# Side-chain changes in a nanobody against an HPt domain-containing protein

The target is an HPt domain-containing protein from a Planctomycetota bacterium.

Target sequence: MLPMNPSPEDSPDQDLSPLLSERLGMESFKPLLASYVGSFIEQAEKIDLALEQANPIDLRTVVHQLKGTGGGYGYPELTRVAAICEQALVEAGPEGTRDKTVLAALHELRILMRRARAGLDQG

Starting nanobody, numbered sequentially along the chain: EVQLVESGGGLVQPGGSLRLSCTTSTSIFISSVMGWYRQAPGKQRELVASITGYEPLLYADSMKGRFTISRDNARNTVFLEMNNLTTEDTAVYYCNAVIRRRGGPFRDYWGQGTQVTVSS

The two are predicted to dock like this:
């Protein structure tokens, strides 16, 4: 097979490479960063419960918190994807937990959170 | 352009089973959230089941325990196993993929649909 290099944006969403915080070089910030990323397990559980219960209000609460905090902890893409997810939730209304864009954005959010956890193990 | 091709629909008796397949034209399936939707005559299109690149994500309440979504990443194919079918399951079933390129918006793609008819 000859080498073929598809664009990086065509890569699968299974990219699990570590995601390093832009704040990782600040030694005094590391305990706060670890606590923030440690909370992702609980936040993922809240997402799962909101989907199971078809509760778009609870889902939006988690997504809104990720949108509001990601950039400050050095994860700007987390904020960007959470913003897309929140907007899709607003537009979908009561059926937001079934909206195809919401579901796709949640998948990317979970990947980013997993990658952020892996990034702390390296730092 | 991403293309989705459904197959496996047909006529089946109540209590019967069918397996639907959806094959994508590229490996975008790994980087997307895919799902099955259905539309019965005179009704709005509704979610049946959704799957990530790793595992099932969501089933509609009325499908729990009867329908199973799965995927074969090597073949770029998503399946919907439908068991214990009733006439209420008669509809056109559509495959959907939602994809985001880095830095871009989410975009959705639909197949043309496959008819499932449950009758005596």
């Amino acid at each position: 097979m000859l080498p073929m290099n598809p664009s990086p944006e065509d890569s699968p969403d299974q990219d699990l490479s570590p995601l390093l915080s832009e704040r990782l070089g600040m030694e005094s910030f590391k305990p706060l960063l670890a606590s923030y990323v440690g909370s992702f397990i609980e936040q993922a559980e809240k997402i799962d419960l909101a989907l199971e219960q078809a509760n778009p209000i609870d889902l939006r609460t988690v997504v809104h918190q990720l949108k509001g905090t990601g950039g400050g902890y050095g994860y700007p893409e987390l904020t960007r994807v959470a913003a897309i997810c929140e907007q899709a939730l607003v537009e979908a209304g009561p059926e937001g937990t079934r909206d195809k864009t919401v579901l796709a954005a949640l998948h990317e959010l979970r990947i980013l959170m997993r990658r952020a956890r892996a990034g702390l193990d390296q730092g | 352009e991403v293309q989705l091709v459904e197959s496996g629909g047909g006529l089946v008796q109540p209590g019967g089973s069918l397996r639907l397949s959806c094959t994508t034209s590229t490996s975008i399936f790994i980087s997307s959230v895919m799902g099955w939707y259905r539309q019965a005559p005179g009704k709005q299109r509704e979610l049946v089941a959704s799957i990530t690149g790793y595992e099932p994500l969501l089933y509609a309440d009325s499908m729990k325990g009867r329908f199973t979504i799965s995927r074969d990443n090597a073949r770029n194919t998503v399946f919907l196993e439908m068991n214990n079918l009733t006439t209420e399951d008669t509809a056109v079933y559509y495959c959907n993929a939602v994809i985001r390129r880095r830095g871009g918006p989410f975009r959705d793609y639909w197949g043309q649909g496959t008819q499932v008819t449950v009758s005596s």

All structures and outcomes here are computed predictions rather than measurements, so real binding may differ.

## Candidate 1: Tyr54His/Val98Arg

In the starting template, binder Tyr54 in CDR2 rests against target His107, and Val98 in CDR3 against target Lys100 and Ala104. Changing both is predicted to be strongly deleterious, and no reliable complex emerges. Arginine beside target Lys100 may cause charge repulsion, though the histidine could also contribute.

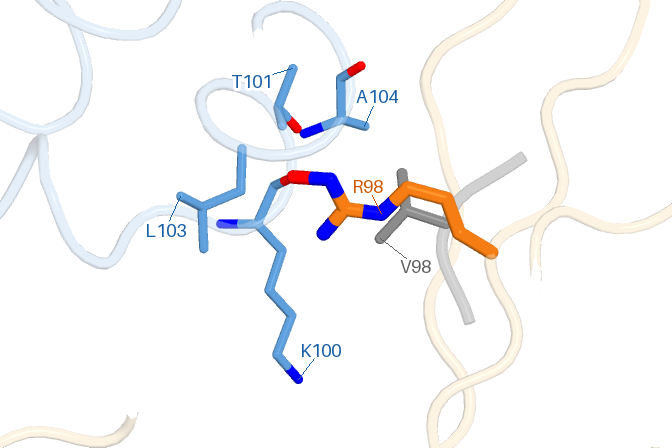
Val98Arg near target Lys100 and Ala104, with the old side chain gray, the new one orange and target residues blue. Only one of the repeated predictions is pictured each time, with dashes for its possible hydrogen bonds; the discussion ignores those that don't recur across predictions.

## Candidate 2: Tyr54Ile/Arg100Lys

This pair replaces the ring on target His107 and CDR3's Arg100, which forms salt bridges with target Glu77 and Glu108 while sitting near target Arg80. The candidate is far inferior by the score, with no trustworthy placement. Lysine keeps the charge but may span two carboxylates less well than arginine, and isoleucine lacks a flat aromatic face.

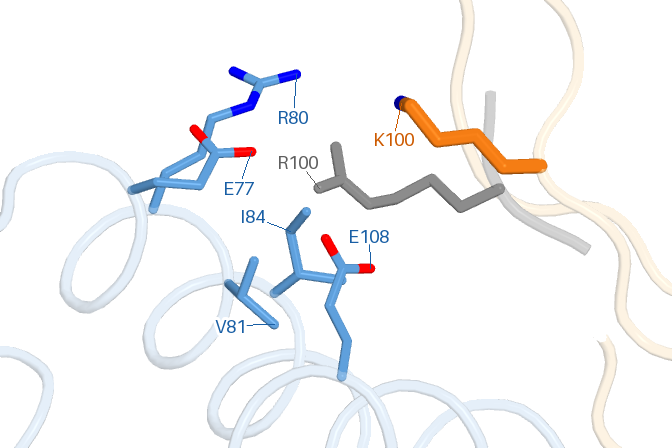
Arg100Lys laid onto the template's pose, near target Glu77, Arg80 and Glu108.

## Candidate 3: Leu58Ser/Arg101Leu

Leu58 in CDR2 lies against target Arg98 and Leu103, while Arg101 in CDR3 grazes target Glu9. The predicted effect is severely deleterious, leaving the binding mode unresolved. Serine may give up useful hydrophobic packing, and leucine removes a positive charge near an acidic stretch of the target.

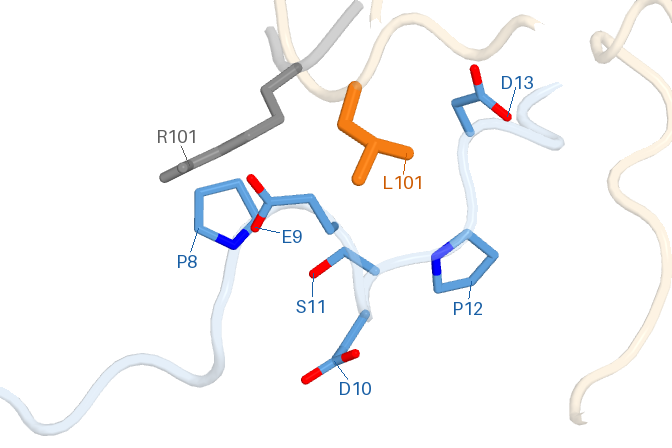
Arg101Leu beside the target stretch from Pro8 to Asp13.

## Candidate 4: Ile30Arg/Gly103Phe

Ile30 in CDR1 brushes target Asp13 and Gln14, and Gly103 in CDR3 has no consistent partner. By the score, this candidate is much inferior, and it does not dock convincingly. Such sparse contacts do not explain the loss, though replacing glycine might restrict the loop's shape.

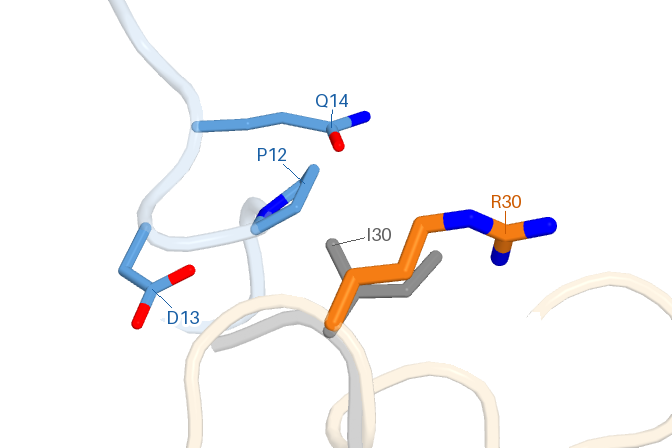
Ile30Arg overlaid on the template's pose, with target Pro12, Asp13 and Gln14.

## Candidate 5: Thr52Arg/Asp108Ala

Binder Thr52 in CDR2 contacts target His107, and Asp108 in CDR3 contacts target Lys100. These changes are predicted to be highly deleterious, and the complex becomes uncertain. Arginine may be too large for the threonine's place, while alanine removes a negative charge beside the target lysine.

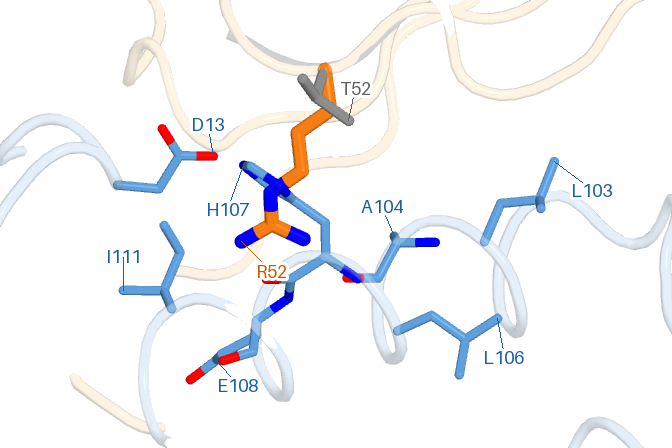
Thr52Arg placed in the template's pose, near target Leu103, His107 and Glu108.

## Candidate 6: Thr52Ala/Phe106Arg

Here the threonine on target His107 is trimmed, and arginine replaces CDR3's Phe106, which covers target Ile84, Ala104 and Ala105. The result is far inferior by the score and lacks a dependable pose. Burying a charge on that nonpolar patch is probably costly, although the alanine's share is unknown.

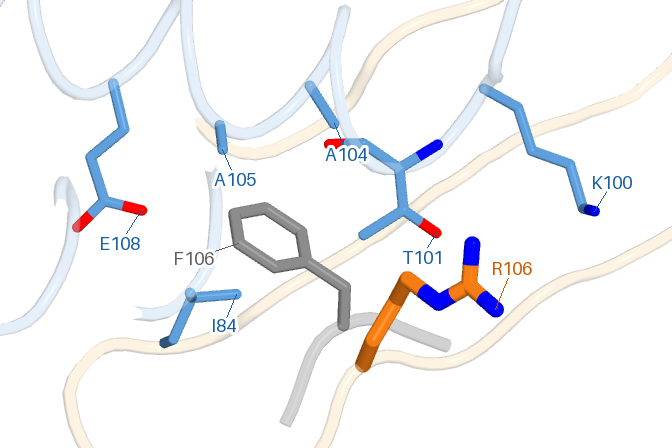
Phe106Arg superimposed on the template's pose, by target Ile84, Ala104 and Ala105.

## Candidate 7: Leu58Ala/Tyr59Val

Of these CDR2 neighbors, Leu58 touches target Arg98 and Leu103, whereas Tyr59 makes no lasting target contact. Shrinking both is predicted to be strongly deleterious, with no settled orientation. Lost leucine packing is one possible cause, and the tyrosine may support the nanobody's own structure.

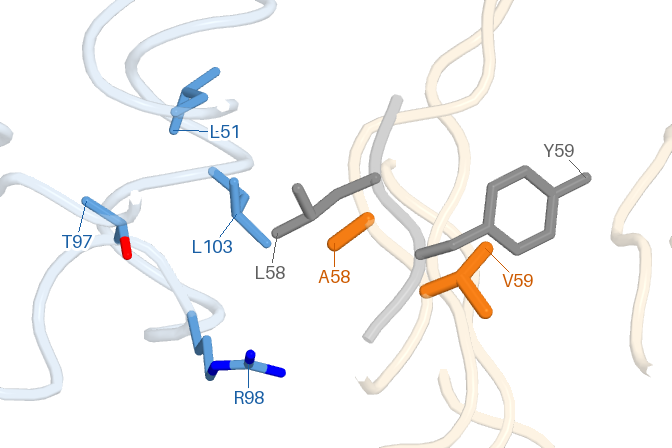
Leu58Ala/Tyr59Val with target Arg98 and Leu103.

## Candidate 8: Ile30Leu/Tyr59Gln

Binder Ile30, at the edge of target Asp13 and Gln14, becomes its isomer, and the noncontacting Tyr59 becomes glutamine. The candidate is inferior by a wide margin in the score and cannot be placed reliably. Interface contacts offer little explanation. Both pairs that replace Tyr59 fare badly, which suggests a structural role without isolating one.

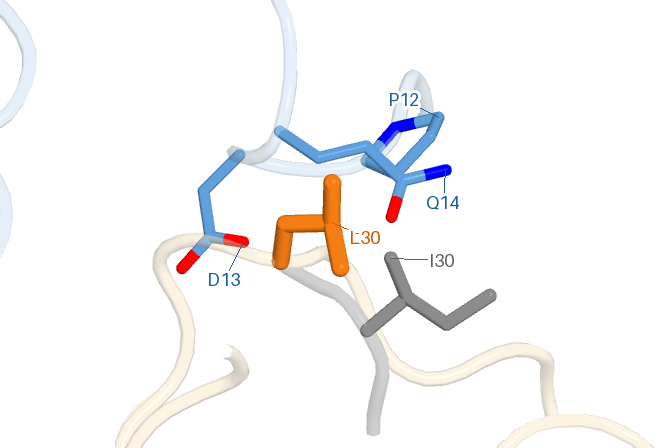
Ile30Leu laid onto the template's pose, beside target Pro12, Asp13 and Gln14.

## Candidate 9: Val98Phe/Phe106Tyr

Two CDR3 residues grow: Val98, on target Lys100 and Ala104, and Phe106, on target Ile84, Ala104 and Ala105. This is predicted to be strongly beneficial, and the candidate becomes the template.

Both rings retain those partners and add target Thr101. Tyr106 also hydrogen-bonds to target Glu108 and to the backbone of target Ala104 and Ala105. The pose shifts, so that binder Tyr37 and Asn96 hydrogen-bond to target Lys100, and binder Tyr54 reaches target Arg114. Meanwhile, binder Leu47 and Leu58 lose their packing. Fuller coverage of the helix plus new hydrogen bonds probably outweighs that loss, but neither change can be credited alone.

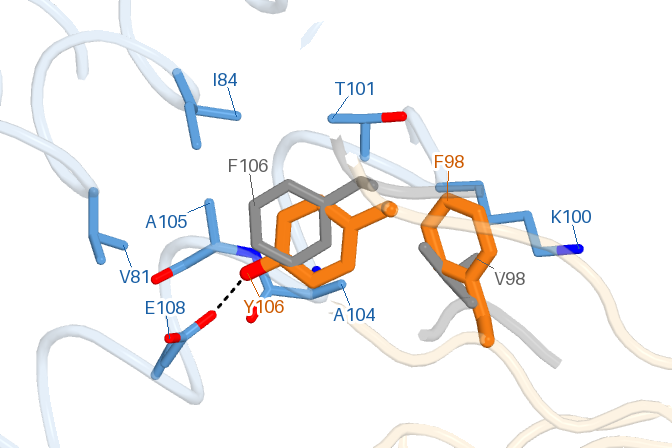
Val98Phe/Phe106Tyr with target Ile84, Lys100, Thr101, Ala104, Ala105 and Glu108.

## Candidate 10: Arg101Tyr/Tyr106Ser

Binder Arg101 skims target Glu9 and Asp10, while Tyr106 supplies the packing and hydrogen bonds around target Ala104. Against the new template, the pair is far inferior by the score, yielding no credible complex. Serine keeps a hydroxyl but is probably too short to reproduce tyrosine's contacts. Losing the arginine may add to the cost.

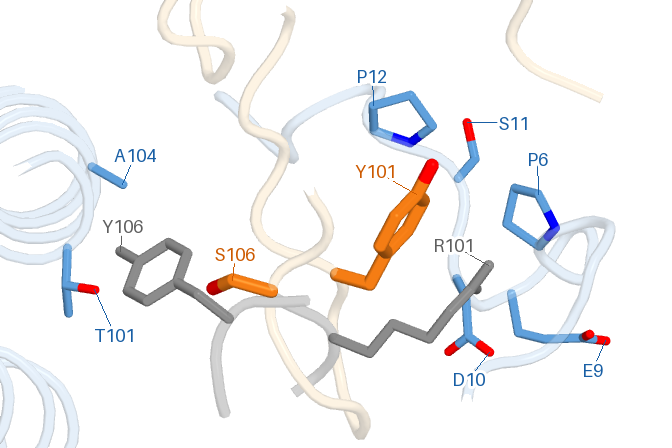
Arg101Tyr/Tyr106Ser with target Glu9, Asp10, Thr101 and Ala104.

## Candidate 11: Phe29Tyr/Thr52His

Phe29 in CDR1 has no regular target partner, and binder Thr52 sits against target His107. The changes are predicted to be highly deleterious.

New contacts do form. Tyr29 hydrogen-bonds to the backbone of target Asp10 and meets target Ser11 and Pro12, while His52 hydrogen-bonds to target His107. However, binder Tyr54 loses its packing against target His107 and Arg114, and binder Asp61 loses its salt bridge to target Arg98. The larger histidine may displace the neighboring ring, costing more than the added bonds return.

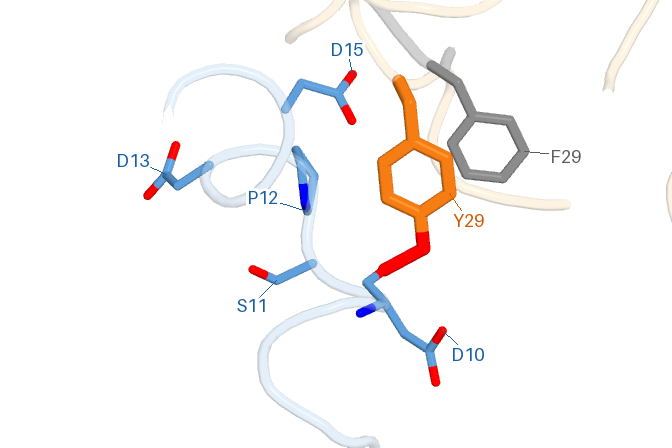
Phe29Tyr near target Asp10, Ser11 and Pro12.

## Candidate 12: Leu58Phe/Gly104Asp

Binder Leu58 now only grazes target Arg98 and Leu103, and CDR3's Gly104 lightly touches target Ile84. By the score, the candidate is greatly inferior. Neither new side chain engages the target consistently, and the pose moves, separating binder Leu57, Asp61 and Asn96 from target Leu103, Arg98 and Lys100, respectively. The harm seems indirect, perhaps through altered loop shape.

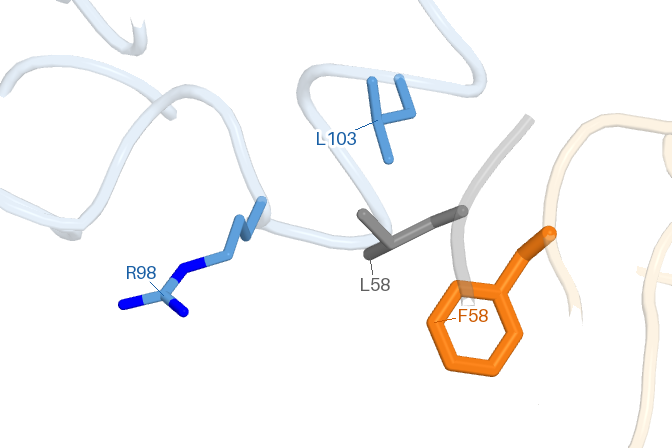
Leu58Phe with target Arg98 and Leu103.

## Candidate 13: Tyr54Gly/Phe98Val

Binder Tyr54 lies against target His107 and Arg114, hydrogen-bonding to the latter. Phe98, which spans target Lys100, Thr101 and Ala104, reverts to valine. The prediction is severely deleterious, with no well-defined pose. Valine supports docking in the starting design, so the loss of Tyr54 probably contributes, although the background differs.

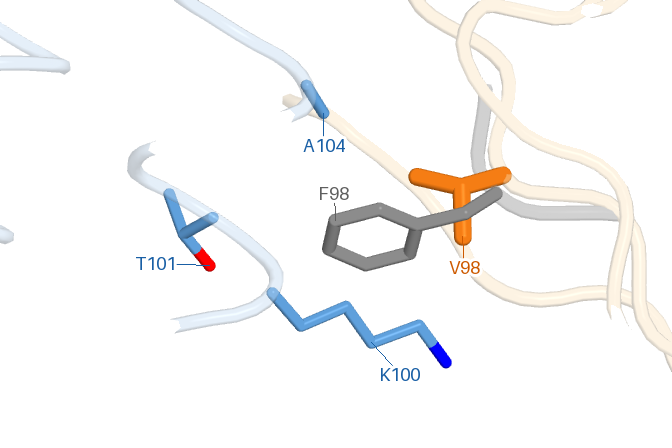
Phe98Val overlaid on the template's pose, against target Lys100, Thr101 and Ala104.

## Candidate 14: Ser27His/Phe29His

In CDR1, Ser27 touches target Asp13, and Phe29 has no persistent contact. With histidine at both positions, the candidate is superior by the score and becomes the template.

Both histidines meet target Asp15, and His27 hydrogen-bonds to it. Binder Ile30 adds a backbone hydrogen bond to that aspartate and packs against it and target Pro12. Packing is lost between binder Tyr54 and target Arg114, and between binder Arg100 and target Ile84. Compact polar rings plausibly help CDR1 settle around the carboxylate.

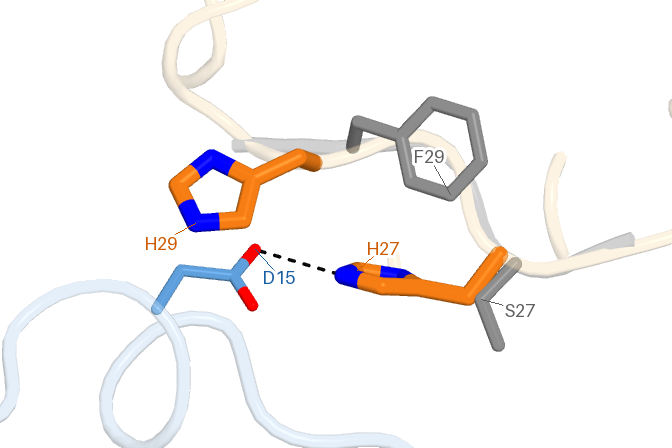
Ser27His/Phe29His around target Asp15, with the old binder laid onto the new pose.

## Candidate 15: Ser31Ile/Phe98Ile

Ser31 in CDR1 contacts target Glu108 and Ile111, and binder Phe98 covers target Lys100, Thr101 and Ala104. The two isoleucines are predicted to be strongly deleterious, and no reliable arrangement remains. A branched side chain may cover the helix less well than a ring, while nonpolar bulk at position 31 could crowd the target glutamate.

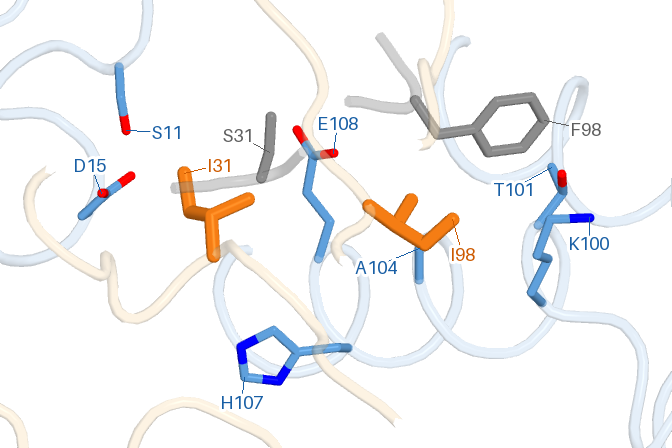
Ser31Ile/Phe98Ile with target Lys100, Thr101, Ala104 and Glu108.

## Candidate 16: Ser32Tyr/Tyr54Phe

Ser32 in CDR1 just reaches target His107, and in this template binder Tyr54 only brushes target Leu16. The pair is predicted to be beneficial and is carried forward.

Phe54 nestles against target His107, Ile111 and Arg114, whereas Tyr32 finds no stable partner. Binder Arg100 regains target Ile84, while binder Ser31 and Asn73 lose their packing. Removing the hydroxyl may let the ring sit closer to target Ile111, though Tyr32 could help indirectly by shaping CDR1.

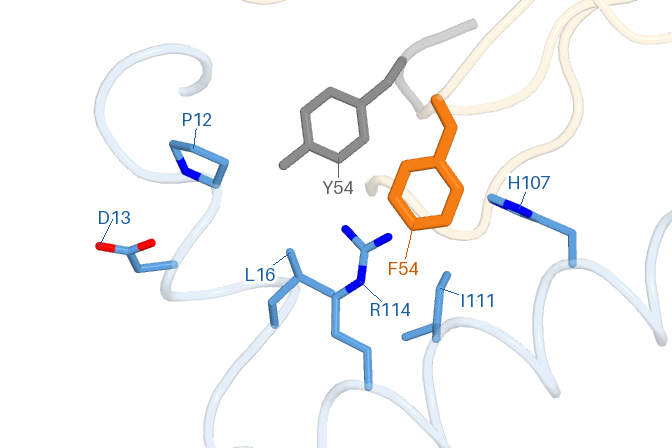
Tyr54Phe near target Leu16, His107, Ile111 and Arg114.

## The resulting design and what this target wants

The best design overall carries Ser27His/Phe29His/Ser32Tyr/Tyr54Phe/Val98Phe/Phe106Tyr. It is far superior to the start by the score, and its interface is predicted with confidence.

Final sequence: EVQLVESGGGLVQPGGSLRLSCTTSTHIHISYVMGWYRQAPGKQRELVASITGFEPLLYADSMKGRFTISRDNARNTVFLEMNNLTTEDTAVYYCNAFIRRRGGPYRDYWGQGTQVTVSS

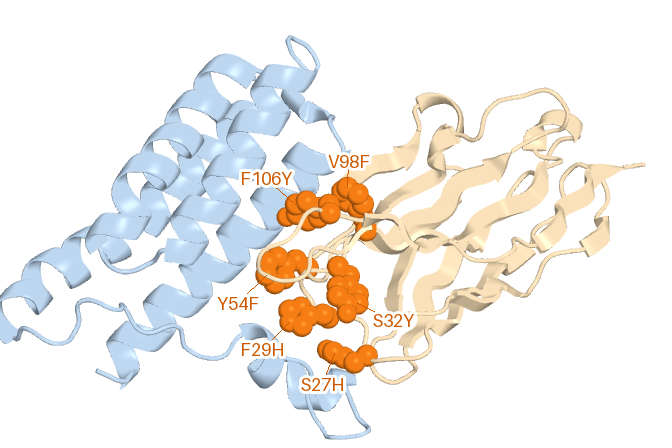
The whole final complex, with the target pale blue, the binder pale orange and side chains that differ from the start as orange spheres.

The predictions favor aromatic coverage of the target's helical face from Lys100 to Arg114. Binder Phe98 and Tyr106 surround target Ala104, with the tyrosine adding hydrogen bonds, and binder Phe54 covers target His107 and Ile111. Binder Val33, Thr52 and Leu57 fill in around them.

They also favor polar partners for the target's charges. Binder Tyr37, Asn96 and Asp108 engage target Lys100. Binder Arg100 bridges target Glu77 and Glu108, and binder Arg102 also pairs with Glu77 despite the nearby target Arg80. Target Asp15 is met by binder His27, His29 and the Ile30 backbone.

Because every change comes paired with another, the cautions are tentative. The predictions disfavor losing the rings at binder positions 54, 59, 98 or 106, placing positive charge at 98 or 106, enlarging Thr52, and replacing the CDR3 glycines or Arg100 and Arg101. They favor keeping Leu58 too, even though it ends up contributing little direct contact.